Our target was a RusA family crossover junction endodeoxyribonuclease, a member of an enzyme family known for cutting four-way DNA junctions. Here is the sequence used, which may be a single domain of the protein: MEIETIYGQVIAKANNYQAVPGKDGQKRIIKNDRIREYEKSFCLQCKKYRGRRISGRFKLFIRVWHGSIRFDLDNALKTILDCLQMVEAITNDSLCFEIHAEKRIDQRNPRVEFGLEEINEQKNIFSQNKAI

The site combined a partly hydrophobic helical surface with neighbouring loops rich in charged side chains. The binder was a nanobody, which began as follows: EVQLVESGGGLVQAGGSLGLSCSASGLRFSLYIMGWYRQAPGKQREFVARIWLYGSTDYADTVKGRFTISRDNAKNTVYLQMNSLKPEDTAVYYCSSQWDLDTVYWGQGTLVTVSS

Backbone model:
């Protein structure tokens, strides 16, 4: 299984909004496009898995190095699966059947390390036993 | 071999419109970031527009609202529609294809001249 590293702090959809002062003194919610910048950076860094178009069921193995403990692991997984589909590493994120994920902290060098493994029925010993 | 061939350049009056196209071969076109750059005489090549493989676009401030980049993955072609042209848009326009930070291919360019 190949391991790919994408540098940068993973940005979740919830991190894409911020409150700013409005004209009437009330706060307004705006989209700050952090996730769009992350997606562009992901695309420029994804070399090993880009365009593989894994079309079967697959497993995601991932370690997320957040810059702060405040960032959630589960929100990061959604962003990474979206990015994998955007770069055509996978054809459809709904075919992700297993996730093996860890959260770690690296304040100076936030990043993700991941690998994909296609689920192959020929390697499933339970399926072989049922076929006999 | 990757090849990018621009077409559609020419002479146009200020305020007019011109459409550029770039045909690509020797690459998995749908997986590349496609772009347009331009170089006026005596100046450095500058960014004009970019379209990402997932459809998002970027534009230089000097062309926003006047220029539109698009792509047709079935035809391996990227387009630049240029409207409300100004004399300062006069340049050689280059098509680019980019895989990553380190891998960029260039076309030979097509001349656009905008007369007053």
């Amino acid at each position: 299984m190949e391991i790919e590293t994408i540098y940068g702090q993973v940005i979740a959809k919830a991190n894409n909004y911020q409150a700013v002062p409005g004209k009437d003194g009330q706060k307004r919610i705006i989209k700050n496009d952090r996730i769009r910048e992350y997606e562009k950076s992901f695309c420029l860094q994804c070399k090993k898995y880009r365009g593989r178009r894994i079309s079967g069921r697959f497993k995601l193995f991932i370690r997320v190095w957040h810059g702060s403990i405040r960032f959630d692991l589960d929100n990061a997984l959604k962003t990474i699966l979206d990015c994998l589909q955007m770069v055509e590493a996978i054809t459809n994120d709904s075919l992700c059947f297993e996730i093996h994920a860890e959260k770690r902290i690296d304040q100076r060098n936030p990043r993700v390390e991941f690998g994909l493994e296609e689920i192959n029925e020929q390697k499933n010993i339970f399926s072989q036993n049922k076929a006999i | 071999e990757v090849q990018l061939v621009e077409s559609g350049g020419g002479l146009v009056q200020a305020g007019g419109s011109l459409g550029l196209s770039c045909s690509a071969s020797g690459l998995r076109f749908s997986l590349y970031i496609m772009g347009w750059y331009r170089q006026a005489p005596g100046k450095q090549r500058e960014f004009v527009a970019r379209i990402w493989l997932y459809g998002s676009t970027d534009y230089a401030d000097t062309v926003k609202g006047r220029f539109t980049i698009s792509r047709d993955n079935a035809k391996n072609t990227v387009y630049l529609q240029m409207n409300s042209l100004k004399p300062e848009d006069t340049a050689v326009y280059y098509c680019s294809s980019q895989w990553d930070l380190d891998t960029v291919y260039w076309g030979q360019g097509t001349l656009v001249t905008v007369s007053s």

All structures and binding outcomes here were computed, and none was measured. Residues are numbered sequentially along each chain, without an antibody numbering scheme.

In the starting model, the nanobody's Ile33, Trp52, Leu53, Tyr54, Gln98 and Leu101 gathered around Cys43 and Leu44 on a target helix. Other binder residues reached the target's basic side chains, Lys40, Lys47, Arg50 and Arg53. Each variant was made from the best design so far, the incumbent, and compared with it.

The first variant combined Leu31Met, Asp58Glu and Leu101Phe, one substitution in each binding loop, or CDR. Leu31 had lain against target Gly51 and Glu88, with its backbone hydrogen-bonded to Arg50. Asp58 had formed a salt bridge with target Lys40, and Leu101 had touched target Leu44. The result was a large predicted loss. The nanobody could no longer be placed reliably, so no contacts were available to explain why such conservative changes cost so much.

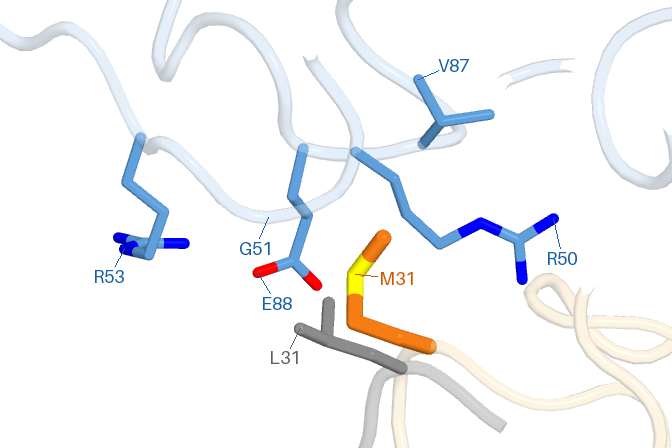
Leu31Met is shown near target Arg50, Gly51 and Glu88, with the old side chain gray, the new one orange and the target's residues blue. Throughout, dashed lines are the polar contacts of just the one model drawn; only those that persist from model to model count as bonds in the text.

Ser30Tyr, in CDR1, replaced a serine that hydrogen-bonded to target Arg53. Predicted binding was essentially unchanged, and the starting design stayed. The tyrosine only grazed Arg53, and binder Arg28 lost its hydrogen bond to the backbone of target Gly51, suggesting that neither bond was essential.

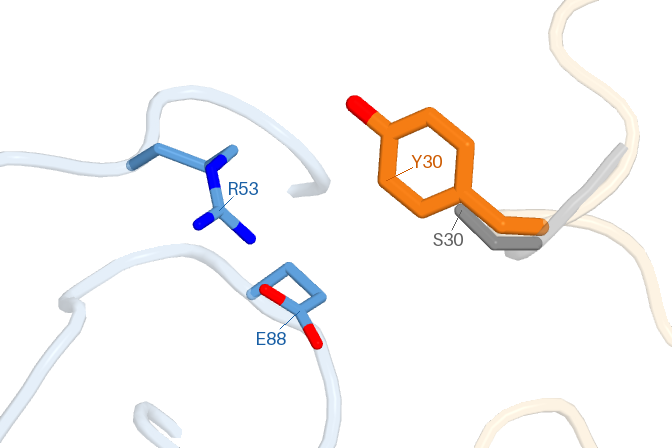
Ser30Tyr is shown beside target Arg53 and Glu88.

Next came Arg28Thr, Trp52Tyr and Trp99Tyr. Arg28 had bonded to target Gly51 while sitting near the like charge of Arg53. Trp52, in CDR2, had covered target Lys40, Cys43 and Leu44, and Trp99, in CDR3, had held target Arg50 through packing and a backbone hydrogen bond. This variant was predicted to bind far more weakly, and its position was uncertain. Shrinking both tryptophans may have removed too much contact surface, though no substitution was tested separately.

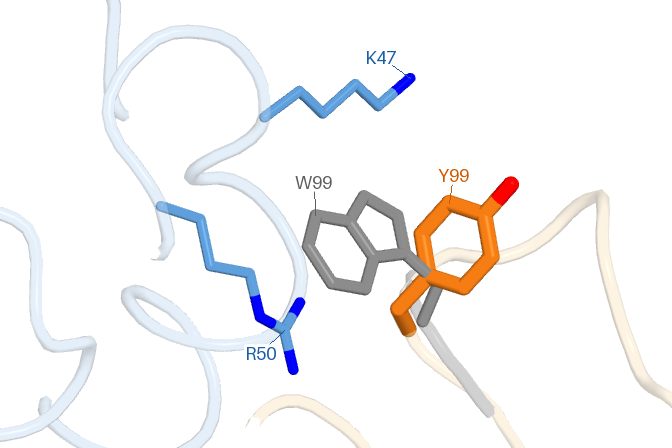
Trp99Tyr is laid onto the earlier design's pose, near target Lys47 and Arg50.

Trp99Tyr appeared again with Leu31Asp and Ile33Ala. Leu31 and Trp99 had both engaged target Arg50, while Ile33, in CDR1, had rested on target Cys43 and Leu44. A large predicted loss followed, with no dependable arrangement of the complex. Plausibly, alanine left a gap over the helix, and aspartate brought an unwelcome negative charge near target Glu88.

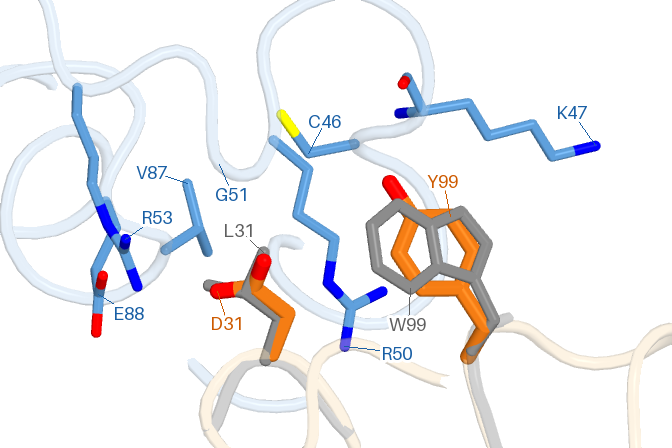
Trp99Tyr and Leu31Asp are overlaid on the earlier pose, with target Lys47, Arg50, Gly51 and Glu88.

Another variant carried Asp58Gly, Leu101Ser and Asp102Ser. The original residues had, respectively, paired with target Lys40, contacted Leu44 and brushed Lys47. Binding was predicted to be much weaker. Gly58 and Ser102 made no lasting contact, and binder Trp52 came away from target Leu44. New hydrogen bonds linked Ser101 to the backbone of target Leu44 and binder Tyr54 to that of target Lys40, but apparently could not make up for the missing salt bridge and hydrophobic contact.

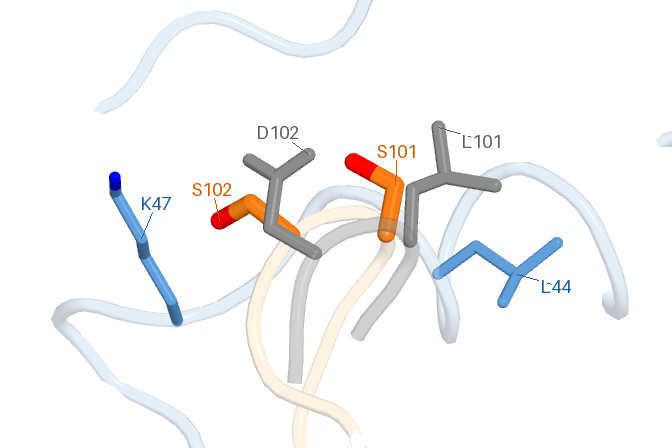
Leu101Ser and Asp102Ser are shown with target Leu44 and Lys47.

Ile33Thr, Gln98Phe and Leu101Ile all changed residues that touched target Leu44. Together they gave a large predicted loss, and the model found no convincing placement. The fit around that leucine may have been sensitive to side-chain shape, although the individual effects could not be separated.

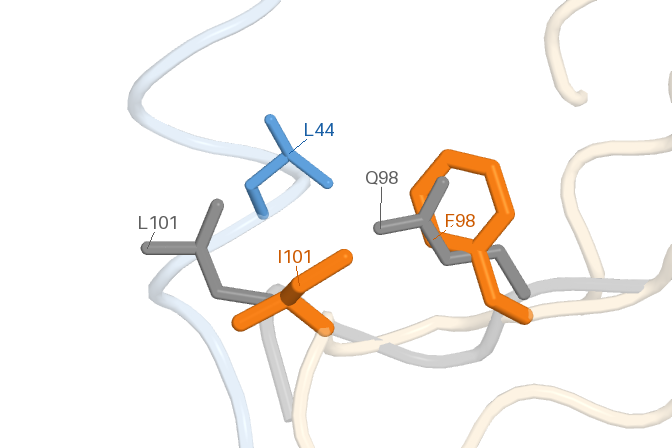
Leu101Ile and Gln98Phe are laid onto the earlier pose around target Leu44.

Leu31Ser, Asp58Tyr and Trp99Asp then replaced the residues holding target Arg50 and the salt-bridge partner of target Lys40. The nanobody was predicted to bind much more weakly, with its orientation unresolved. An aspartate near Arg50 might look attractive, but any benefit was probably outweighed by giving up a large ring, a leucine and an existing charge pair.

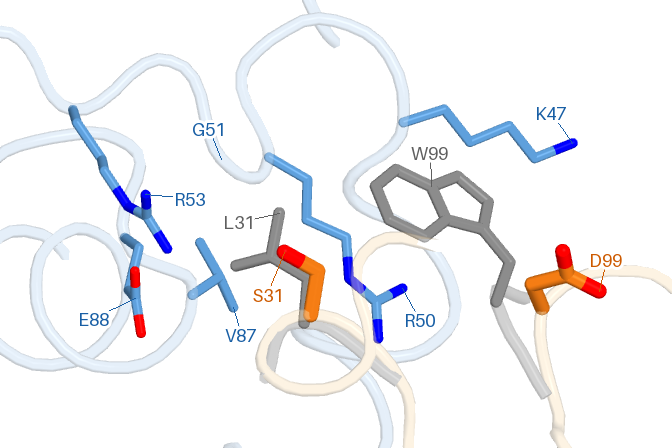
Leu31Ser and Trp99Asp are superimposed on the earlier pose, near target Lys47, Arg50, Gly51 and Glu88.

Leu53Thr stood alone, changing a CDR2 leucine that nestled against target Cys43 and Val87. The predicted loss was large, and no trustworthy complex emerged. Threonine is shorter and more polar than leucine, so this patch likely needed a nonpolar side chain with enough reach.

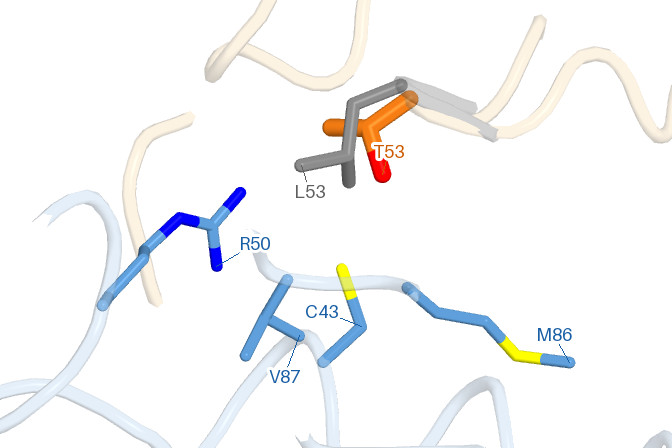
Leu53Thr is shown among target Cys43, Arg50, Met86 and Val87.

Ser30Tyr returned alongside Leu31Trp and Trp99Asp. The old residues had all faced the target loop bearing Arg50, Gly51 and Arg53. Predicted binding fell steeply, and the binding geometry was left undefined. Since Ser30Tyr alone had made little difference, the likelier causes were extra bulk at position 31, the missing ring at 99, or both.

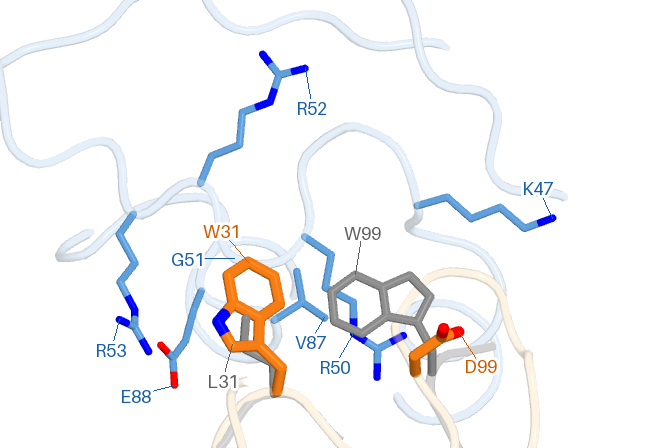
Leu31Trp and Trp99Asp are laid onto the earlier pose, beside target Arg50, Gly51, Arg53 and Glu88.

The following variant joined Leu31Thr, Trp52Phe and Asp102Gly. Leu31 had met the target's loops, Trp52 had spanned its helix from Lys40 to Leu44, and Asp102 had just reached its Lys47. This combination was predicted to bind far more weakly and could not be positioned with confidence. Smaller side chains at 31 and 52 may have loosened both parts of the interface at once.

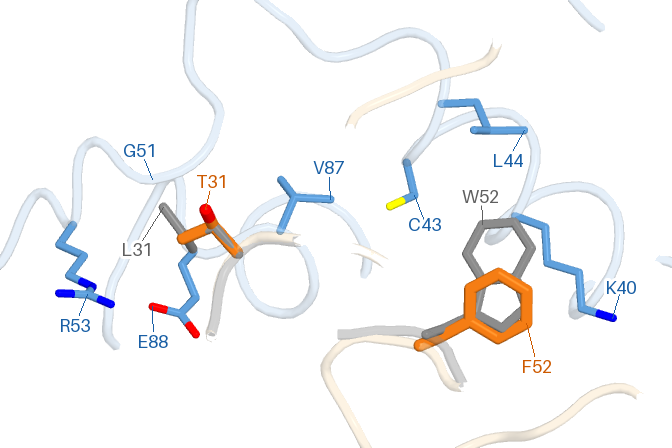
Leu31Thr and Trp52Phe are overlaid on the earlier pose, with target Lys40, Cys43, Leu44, Gly51 and Glu88.

Leu101Tyr changed only the CDR3 leucine that rested on target Leu44. The variant was predicted to bind more tightly and became the incumbent. Tyr101 kept that contact, extended to target Gln45 and hydrogen-bonded to target Ser41, while its backbone bonded to that of Leu44. Tyrosine probably suited this stretch of helix by offering a ring to the nonpolar surface and a hydroxyl to the polar edge.

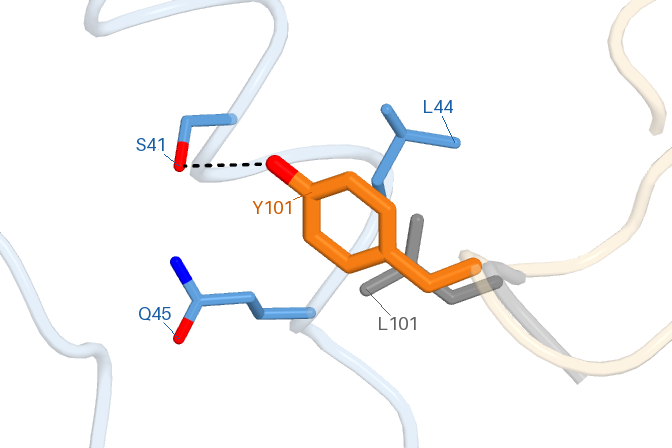
Leu101Tyr is shown with target Ser41, Leu44 and Gln45.

On that background came Leu53Met, Ser56Tyr and Tyr101Leu. Leu53 had touched target Cys43 and Val87, Ser56 in CDR2 had lacked a consistent partner, and Tyr101 had made the contacts just described. The outcome was a large predicted loss. Tyr56 reached target Arg36 and Lys40, but Met53 touched only Cys43, Leu101 kept only its packing against Leu44, and binder Ile33 slipped off Cys43. Undoing the tyrosine at 101 probably contributed, although it might not explain the whole drop.

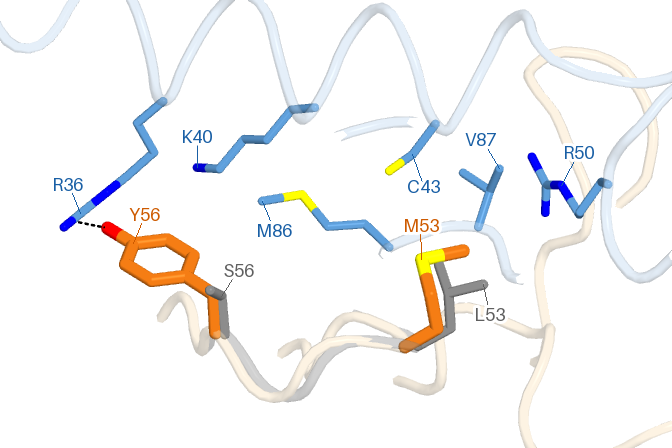
Leu53Met and Ser56Tyr are shown near target Arg36, Lys40, Cys43 and Val87.

Leu53Met was also tried with Tyr54Trp and Trp99Phe. In the incumbent, Leu53 lay against target Cys43 and Val87, Tyr54 against Cys43 and Met86, and Trp99 against Arg50. This set brought a predicted gain, and all three substitutions were carried forward. Met53 retained the leucine's partners and added target Arg50, while Trp54 added target Lys40. Phe99 preserved the interactions with Arg50, though binder Tyr101 lost its bond to target Ser41. Broader packing by CDR2 was a plausible reason, but no single substitution could take the credit.

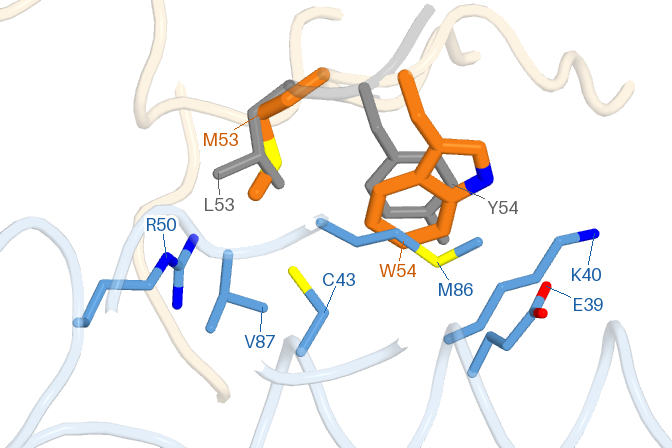
Tyr54Trp and Leu53Met are shown with target Lys40, Cys43, Arg50, Met86 and Val87.

Ser30Asn, Asp100Glu and Tyr101Ile followed. By now Ser30 only skimmed target Glu88, while Asp100 leaned on target Lys47 and Tyr101 lay along target Leu44 and Gln45. Much weaker binding was predicted, without a reliable structure for the complex. Removal of the ring at 101 was a reasonable suspect, though the other changes could have mattered too.

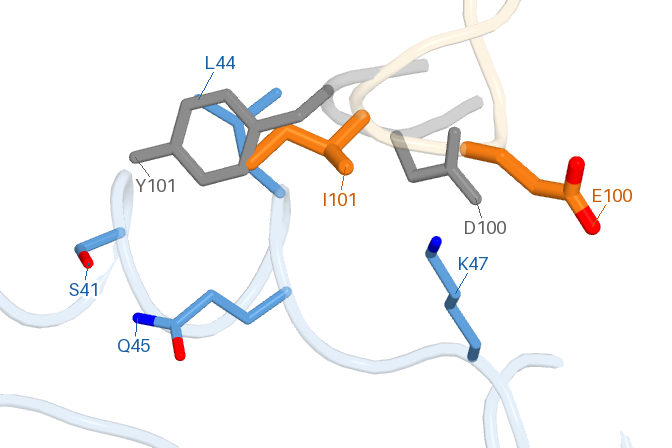
Tyr101Ile and Asp100Glu are shown beside target Ser41, Leu44, Gln45 and Lys47.

The next variant carried Ser30Arg, Met34Tyr and Ser56Tyr. Ser30 and Ser56 had made only glancing contact with target Glu88 and Lys40, respectively, and Met34 in CDR1 had no stable target contact. It was predicted to bind more tightly and took over as incumbent. Arg30 formed a salt bridge with Glu88, despite the nearby positive charge of target Arg53, and Tyr56 settled against target Arg36 and Lys40. Tyr34 found no regular partner on the target. Elsewhere, binder Tyr101 regained its bond to target Ser41, and binder Leu31 lost contact with Glu88. The gain may have come from longer side chains engaging the rim of the site, although an indirect effect of Tyr34 remained possible.

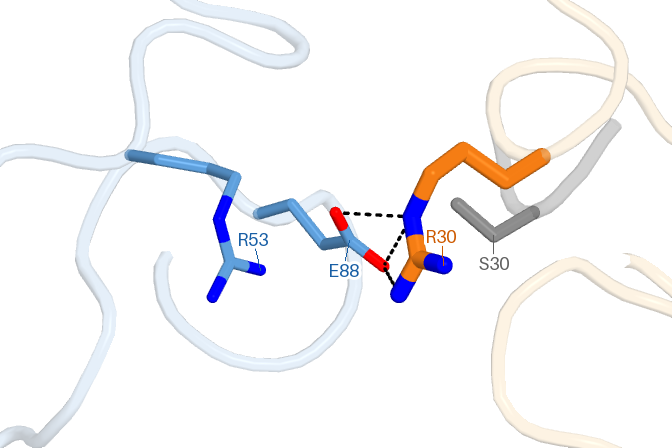
Ser30Arg is shown with target Arg53 and Glu88.

Leu31Phe, Asp100Glu and Asp102Gly were then introduced together. Leu31 had contacted target Arg50 and Gly51, Asp100 now had a salt bridge to target Lys47, and Asp102 lightly touched the same lysine. The predicted loss was large, and the nanobody's placement became uncertain. Crowding at 31 or an altered CDR3 shape could have been responsible, but there were no dependable contacts to check.

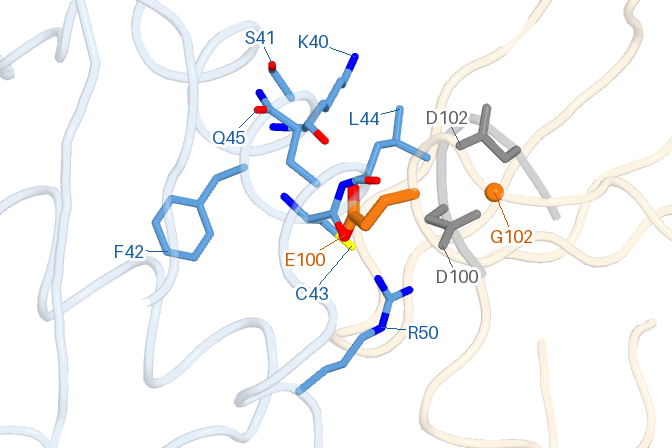
Asp100Glu and Asp102Gly are laid onto the earlier pose, with target Lys40 through Gln45 and Arg50.

Trp52Tyr, Phe99Tyr and Tyr101Leu changed three aromatic residues. Trp52 had covered target Lys40, Cys43 and Leu44, Phe99 had held target Arg50, and Tyr101 had engaged target Ser41, Leu44 and Gln45. The variant was predicted to bind far more weakly. Tyr99 maintained the interactions with Arg50, but Tyr52 reached only Lys40, and Leu101 merely rested on Leu44. Thinner coverage of the helix from positions 52 and 101 was the likely explanation.

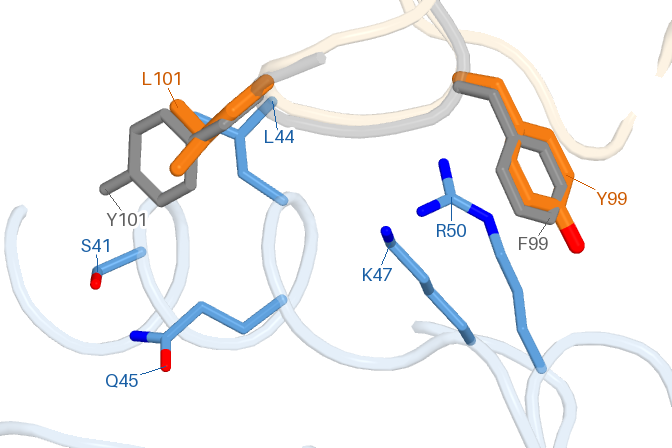
Phe99Tyr and Tyr101Leu are shown near target Ser41, Leu44, Gln45 and Arg50.

The best design overall therefore carried Ser30Arg, Met34Tyr, Leu53Met, Tyr54Trp, Ser56Tyr, Trp99Phe and Leu101Tyr. It was predicted to bind far more tightly than the starting nanobody, with a confidently modelled interface. Its sequence was: EVQLVESGGGLVQAGGSLGLSCSASGLRFRLYIYGWYRQAPGKQREFVARIWMWGYTDYADTVKGRFTISRDNAKNTVYLQMNSLKPEDTAVYYCSSQFDYDTVYWGQGTLVTVSS

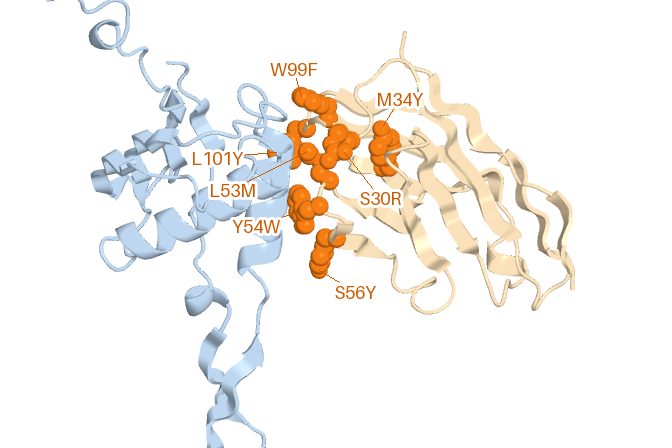
The whole final complex is shown with the target pale blue, the binder pale orange and the side chains that differ from the start as orange spheres.

So what did this target want from a binder? The predictions favored broad hydrophobic cover over target Cys43, Leu44, Met86 and Val87. That came from isoleucine at binder position 33, tryptophans at 52 and 54, and a long nonpolar side chain, leucine or methionine, at 53, with Gln98 alongside. Tyrosine at 101, combining packing with hydrogen bonding, was the only substitution to give a predicted gain on its own.

Around that core, the favored designs held target Arg50 with leucine at 31 and tryptophan or phenylalanine at 99. Aspartates at 58 and 100 matched target Lys40 and Lys47. In the best design, arginine at 30 paired with target Glu88, and tyrosine at 56 extended the interface to target Arg36.

The predictions most directly disfavored the short, polar threonine at 53. They also went against every variant that replaced binder Leu31, Ile33, Trp52, Asp58, Asp100, Tyr101 or Asp102, or put tyrosine or aspartate at 99, although those changes always came in combinations. On the whole, they favored keeping the hydrophobic core and its flanking salt bridges while adding contacts at the edges.